# Designing an antibody Fv against a bacterial lipoyl-binding domain-containing protein

Target (residues unprefixed): MAFEFKLPDLGEGLEEGEIVQWLVKEGDAVTEDQPMVKVLTDKAEVEIPSPKAGTITKLHAADGDKVKVGATLVEIDEA

Starting Fv (heavy chain H: and light chain L:, each numbered sequentially): VH: EVQLVESGGGLVQPGGSLRLSCAASGFSIRFYIMHWVRQAPGKGLEWVASINPLVPDTYYADSVKGRFTISADTSKNTAYLQMNSLRAEDTAVYYCARAQDDSGYITGLAYWGQGTLVTVSS VL: DIQMTQSPSSLSASVGDRVTITCRASQSINDFLAWYQQKPGKAPKLLIYSADTLQSGVPSRFSGSRSGTDFTLTISSLQPEDFATYYCQQLKSSPYTFGQGTKVEIK

Predicted structure:
């Protein structure tokens, strides 16, 4: 069953972030805490790690896309 | 299941220090804003401090700035509140709480610990 | 800072009454508003999040609504277990202020 990981809260009053760079791709194996993506806000660039070990099955955004906090960011098939 | 367990409360004299701990289980605190909220005897709820470990970032009520420090150790899945220069008005039950539930990112403190009592008295 | 003005401070009601509690924010907080119930000696319990969405496990007699910066918690038919103190909280920006609370008592 795929785990849907949603864009976490990035700071006060911030409703979205911009994908700067994915560090993983669909099909990659990831470990817990492995960096997955860099996201830019008007305050900082935030590196978001994987919450679980598993396989990346889907990325819901591309580099340069804006994503709302709470929107599905990545799907991970848990090991 | 999500659980938050506070510890470290007790009796302390004015000017003293205490460190509160909030041990979390059932989720990784790395991805959640953690809050400390206090309630003086017979009074309402007062927000004290928050930490977003991901950014990272910290926020404090004016009444505690410069005296209290919130921190998180993600490897121990534990948030802390270091309280220095304690005053009588800091006497309260201190709760830790998580900002969002498991179904996504909501506006609300969905999970609360049981609270730990801090008494500041000569 | 965003101030939350909660009213009334207390009310007395009978089982079966409709109860309405309001909070007004001093500036726009969109829907970043939560309602909590607290019983003596217990931690607060989330009832409503995002102004109008019922938390899982909370009875459907509880509802929340928003009109601009005015927010309302309604209990459609008060039950004996609903006698408690209720708080609103804004979560738009720090300081994440609470209203002063509303104590709901048996008439």

All structures and binding changes here come from computational modelling rather than measurement.

## Design 1

Problem: How do H:S103D and H:Y105S affect the starting sequence?

Solution: Predicted affinity increases, and this design becomes the parent sequence. H:Asp103, like the serine, only grazes Lys6, while H:Ser105 gives up the tyrosine's contact with Val69. Nearby in CDR-H3, H:Gln100 gains a hydrogen bond to the Leu7 backbone and touches Pro8, though the light chain loses some contact with Glu12. The benefit may be indirect, with the loop settling better against the target.

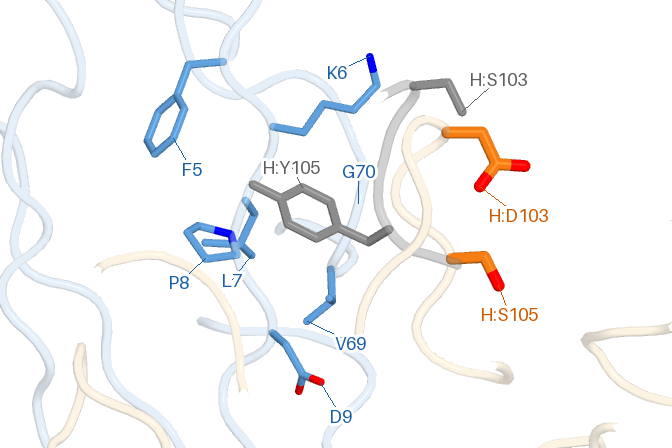
H:S103D and H:Y105S near Lys6, Val69 and Gly70, with old side chains gray, new ones orange and target residues blue. Only one of the repeated predictions is pictured each time, with dashes for its possible hydrogen bonds; a bond that most other predictions lack is treated as absent in the text.

## Design 2

Problem: What follows from adding H:F31V, H:I33T and L:F32W?

Solution: The calculation favors them, making this the new parent sequence. In CDR-H1, H:Val31 keeps Phe5 and Pro49 but releases Pro8 and Pro51. H:Thr33 hydrogen-bonds to Asp9, plausibly suiting that carboxylate better than nonpolar isoleucine. In CDR-L1, the larger L:Trp32 adds Leu14 to its contacts with Gly13 and Glu15. Their separate contributions are unknown.

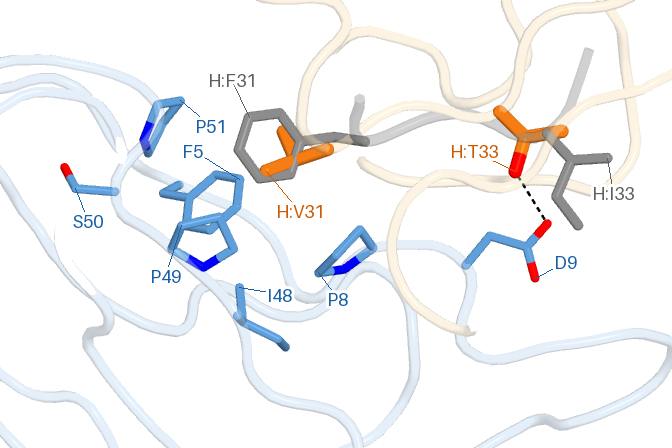
H:F31V and H:I33T beside Phe5, Asp9 and Pro49.

## Design 3

Problem: How does the parent sequence respond to H:T33R, H:L54Y and H:I106L?

Solution: Predicted affinity decreases sharply, so the parent sequence stays. H:Arg33 turns the hydrogen bond with Asp9 into a salt bridge. H:Tyr54 keeps Pro8, trades Pro49 for Ile48 and bonds to the Asp9 backbone, while H:Leu106 retains Asp9 and Val69. These contacts do not explain the drop, though crowding around Asp9 is possible.

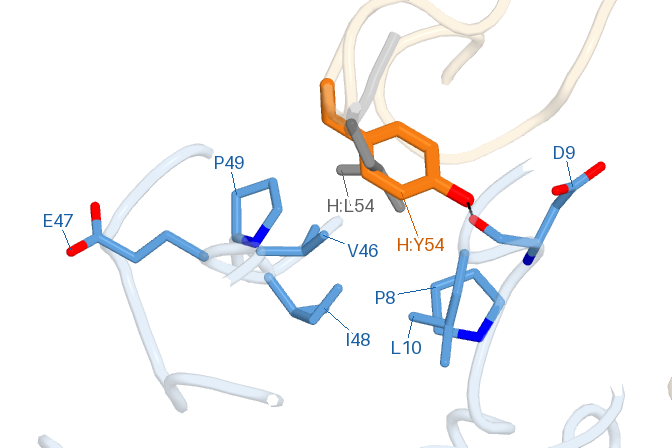
H:L54Y with Pro8, Asp9, Ile48 and Pro49.

## Design 4

Problem: What do H:V31A, H:Y32F and H:G104Y do?

Solution: They are strongly disfavored by the calculation and are dropped. H:Ala31 loses Phe5 and Pro49, and H:Phe32 loses the tyrosine's faint contacts. Tyrosine, replacing the tiny H:Gly104, lies against Phe5 and Pro8. The pose shifts and H:Gln100 loses its bond to Leu7, suggesting that the new ring displaces the binder.

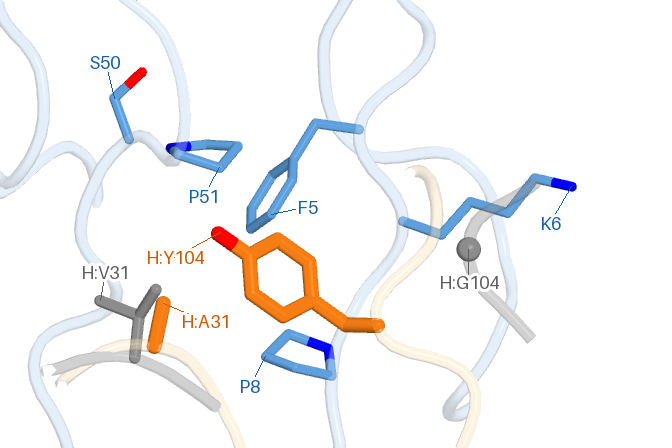
H:G104Y and H:V31A near Phe5 and Pro8, with the old binder superimposed on the new pose.

## Design 5

Problem: What is the effect of H:Y59R with H:I106P?

Solution: The pair is predicted to be very harmful and is set aside. H:Arg59 in CDR-H2 forms a salt bridge with Glu12, which the tyrosine only brushed, but L:Tyr96 loses its bond there. H:Pro106 keeps Val69 and loses Asp9. Proline's restricted backbone may suit CDR-H3 poorly.

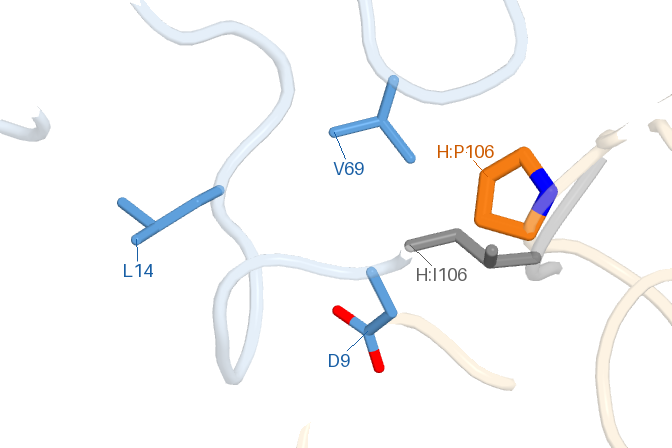
H:I106P beside Asp9, Leu14 and Val69.

## Design 6

Problem: How do H:V31Y, H:A110S and L:W32F fare?

Solution: Predicted affinity falls steeply, and none is kept. H:Tyr31 adds Pro51 and hydrogen bonds to the Pro49 and Ser50 backbones, while position H:110 stays out of contact. L:Phe32 holds Glu15 but loses Gly13 and Leu14. The smaller ring is a plausible cause, although burying the tyrosine hydroxyl could also be costly.

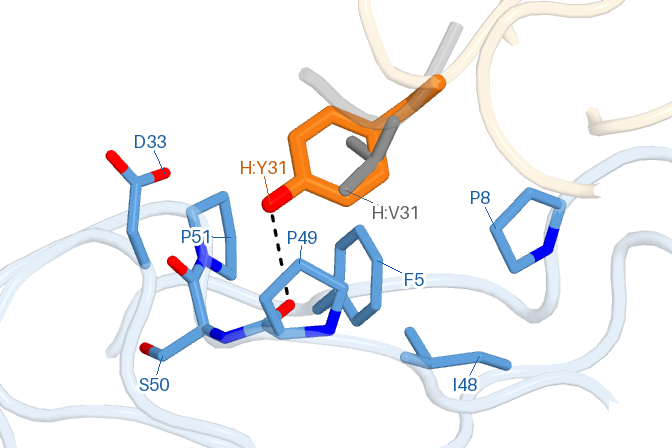
H:V31Y with Phe5, Pro49, Ser50 and Pro51.

## Design 7

Problem: What happens with H:S28D, H:N52Y and L:S93K?

Solution: The calculation heavily disfavors this design, leaving the parent sequence in place. H:Asp28 trades Pro51 for a salt bridge with Lys52, and L:Lys93 leans against Glu12. H:Tyr52 touches Pro8 but lacks the asparagine's bond to the Asp9 backbone. The pose moves and H:Thr33 also loses Asp9, so weaker anchoring there may outweigh the new charge pair.

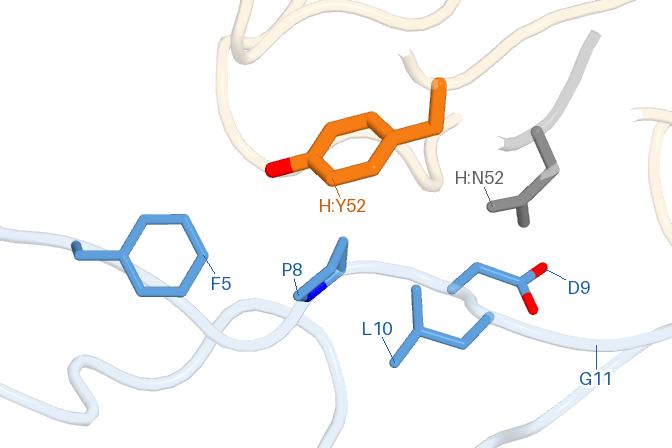
H:N52Y near Pro8 and Asp9.

## Design 8

Problem: How does H:Y59G combine with H:G104N?

Solution: A large decrease in predicted affinity rules the pair out. H:Asn104 skims Lys6, Val69 and Gly70, as glycine did. H:Gly59 leaves Glu12, and both L:Ser94 and L:Tyr96 lose hydrogen bonds to that glutamate. The tyrosine may support this polar cluster, or position H:104 may need glycine's flexibility.

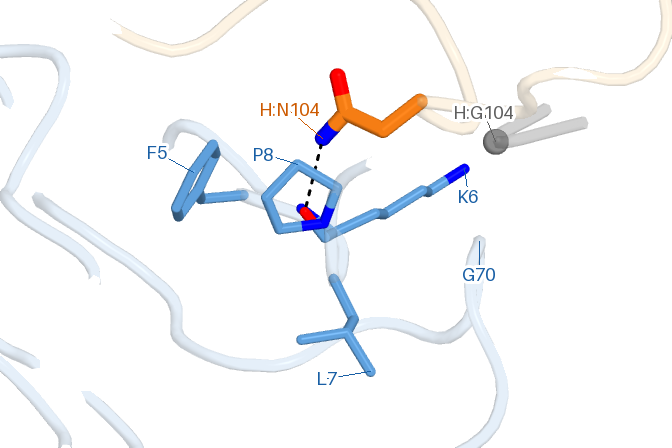
H:G104N near Lys6 and Gly70.

## Design 9

Problem: What comes of H:V31F and H:P56G?

Solution: Together they are predicted to be harmless but offer no gain, so the parent sequence stands. H:Phe31 regains Pro8 and Pro51 alongside Phe5 and Pro49, while neither residue at H:56 makes lasting contact. This hydrophobic patch appears to accept valine or phenylalanine, suggesting that Design 2 owes more to its other substitutions.

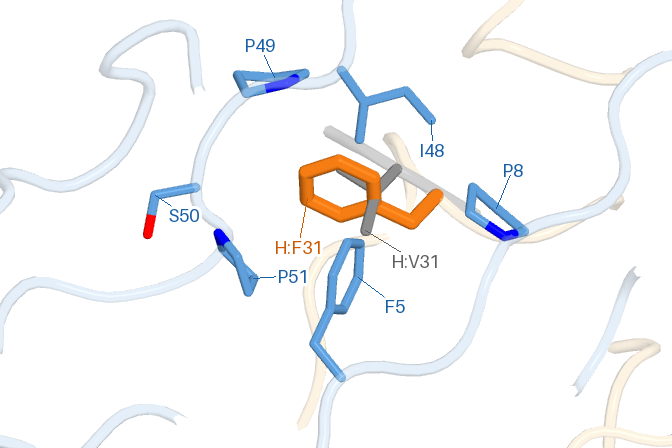
H:V31F among Phe5, Pro8, Pro49 and Pro51.

## Design 10

Problem: What if H:P56G is paired with L:K92L?

Solution: Predicted affinity drops markedly, and the pair is discarded. In CDR-L3, L:Leu92 loses the lysine's main-chain hydrogen bond with Gly13, and L:Trp32 loses Gly13 and Glu15. Since H:P56G is tolerated in Design 9, L:K92L is the likelier cause, perhaps by altering how the light-chain loops sit.

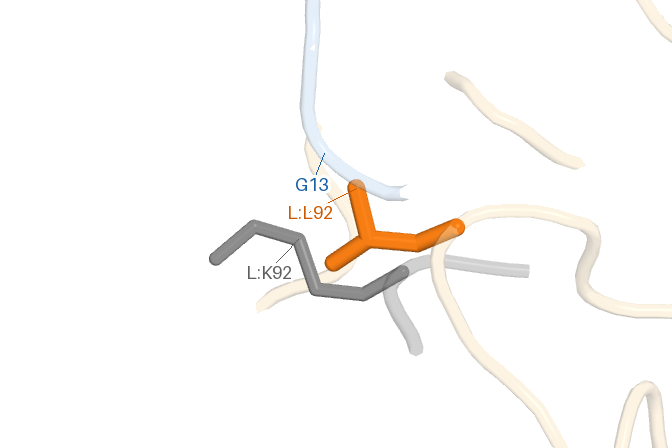
L:K92L beside Gly13.

## Design 11

Problem: How are H:D102I, H:I106L and L:N30S judged?

Solution: They are strongly disfavored by the calculation and go no further. H:Ile102 loses the backbone hydrogen bond that aspartate made to Lys6. H:Leu106 preserves Asp9 and Val69, and L:Ser30 loses a marginal contact with Glu15. A nonpolar residue may suit Lys6 poorly, but H:I106L, shared with Design 3, is also suspect.

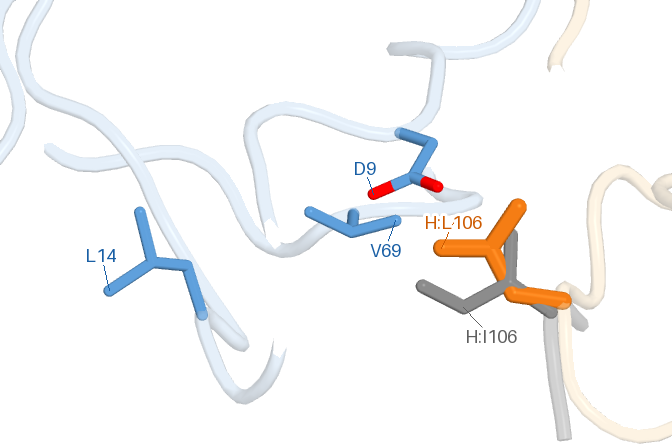
H:I106L with Asp9, Leu14 and Val69.

## Design 12

Problem: What results from H:R30H, H:D103W and L:N30H?

Solution: The set is predicted to be very harmful, so the parent sequence remains. Mostly neutral H:His30 hydrogen-bonds to Asp33 but lacks arginine's salt bridges with Glu32 and Asp33. H:Trp103 gains a main-chain bond with Gly70, and L:His30, like asparagine, only brushes Glu15. H:Asp102 gains a salt bridge with Lys6, while H:Gln100 loses Leu7. Removing positive charge from the acidic patch probably contributes.

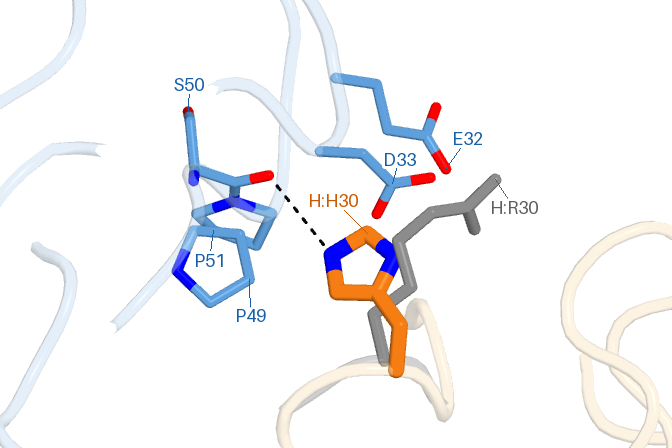
H:R30H facing Glu32 and Asp33.

## Design 13

Problem: What do H:Y32S and H:D102G change?

Solution: Predicted affinity decreases greatly, and neither is retained. H:Ser32 loses the tyrosine's light contact with Phe3 and Phe5. H:Gly102 loses the bond to Lys6, and H:Gln100 its bond to Leu7. CDR-H3 seems less firmly held along this stretch of the target.

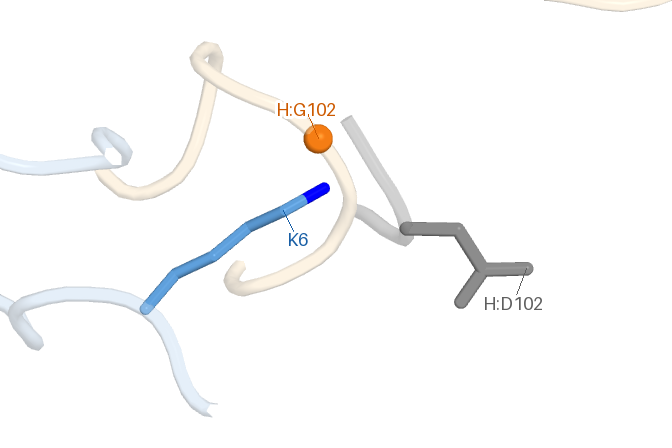
H:D102G next to Lys6.

## Design 14

Problem: How do L:N30P and L:Y96W compare with the parent sequence?

Solution: Predicted affinity is essentially unchanged, and the parent sequence is kept. L:Pro30 gives up a faint contact with Glu15, and L:Trp96 loses the tyrosine's hydrogen bond to Glu12. Both interactions appear dispensable, possibly because L:Ser94 still holds Glu12.

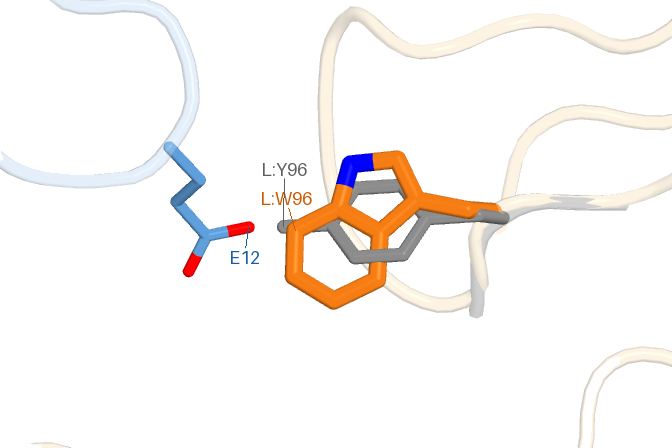
L:Y96W beside Glu12.

## Design 15

Problem: What is the outcome of H:N52E, L:N30K and L:W32N?

Solution: The calculation disfavors them by a wide margin, and they are not adopted. H:Glu52 trades the Asp9 backbone bond for one to the Glu12 backbone and brings negative charge close to Asp9. L:Lys30 gains a salt bridge with Glu15, but L:Asn32 loses all the tryptophan's contacts. Repulsion and lost packing probably outweigh the bridge.

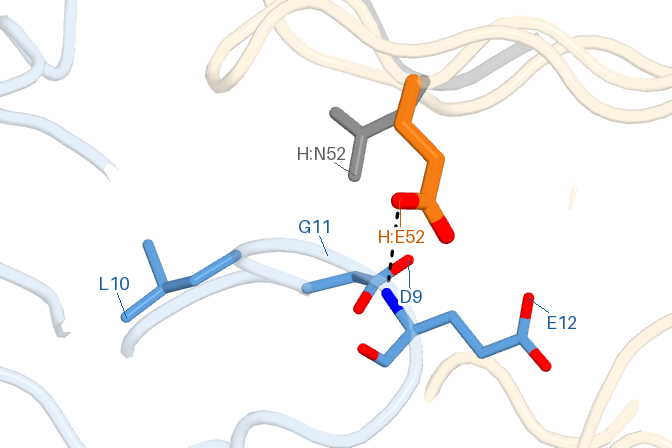
H:N52E near Asp9, Gly11 and Glu12.

## What this target wants from a binder

Design 2 is the best overall, carrying H:F31V, H:I33T, H:S103D, H:Y105S and L:F32W. Its modelled interface is confident, and its predicted affinity is far above that of the start.

Final sequence: VH: EVQLVESGGGLVQPGGSLRLSCAASGFSIRVYTMHWVRQAPGKGLEWVASINPLVPDTYYADSVKGRFTISADTSKNTAYLQMNSLRAEDTAVYYCARAQDDDGSITGLAYWGQGTLVTVSS VL: DIQMTQSPSSLSASVGDRVTITCRASQSINDWLAWYQQKPGKAPKLLIYSADTLQSGVPSRFSGSRSGTDFTLTISSLQPEDFATYYCQQLKSSPYTFGQGTKVEIK

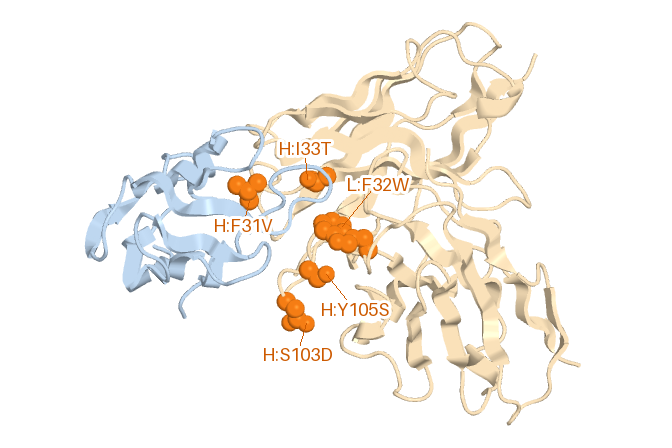
The final complex, with the target pale blue, the binder pale orange and side chains that differ from the start shown as orange spheres.

Because every design combines substitutions, preferences at single positions are inferences. The predictions favor compact, neutral hydrogen-bonding residues at H:Thr33 and H:Asn52 for Asp9, and positive H:Arg30 for Glu32 and Asp33. They favor nonpolar side chains at H:31 (valine or phenylalanine) and H:Leu54 over the Phe5, Pro8 and Pro49 patch, and H:Ile106 against Val69. H:Gln100 and H:Asp102 secure Leu7 and Lys6. On the light chain, the broad L:Trp32 ring covers Gly13 to Glu15, while L:Lys92 and L:Ser94 hydrogen-bond to Gly13 and Glu12.

The predictions argue against bulky or charged replacements around Asp9, enlarging H:Gly104, shrinking L:Trp32, and replacing H:Tyr32 or H:Tyr59 despite their faint contacts. They also caution against adding salt bridges at the expense of existing packing and backbone hydrogen bonds.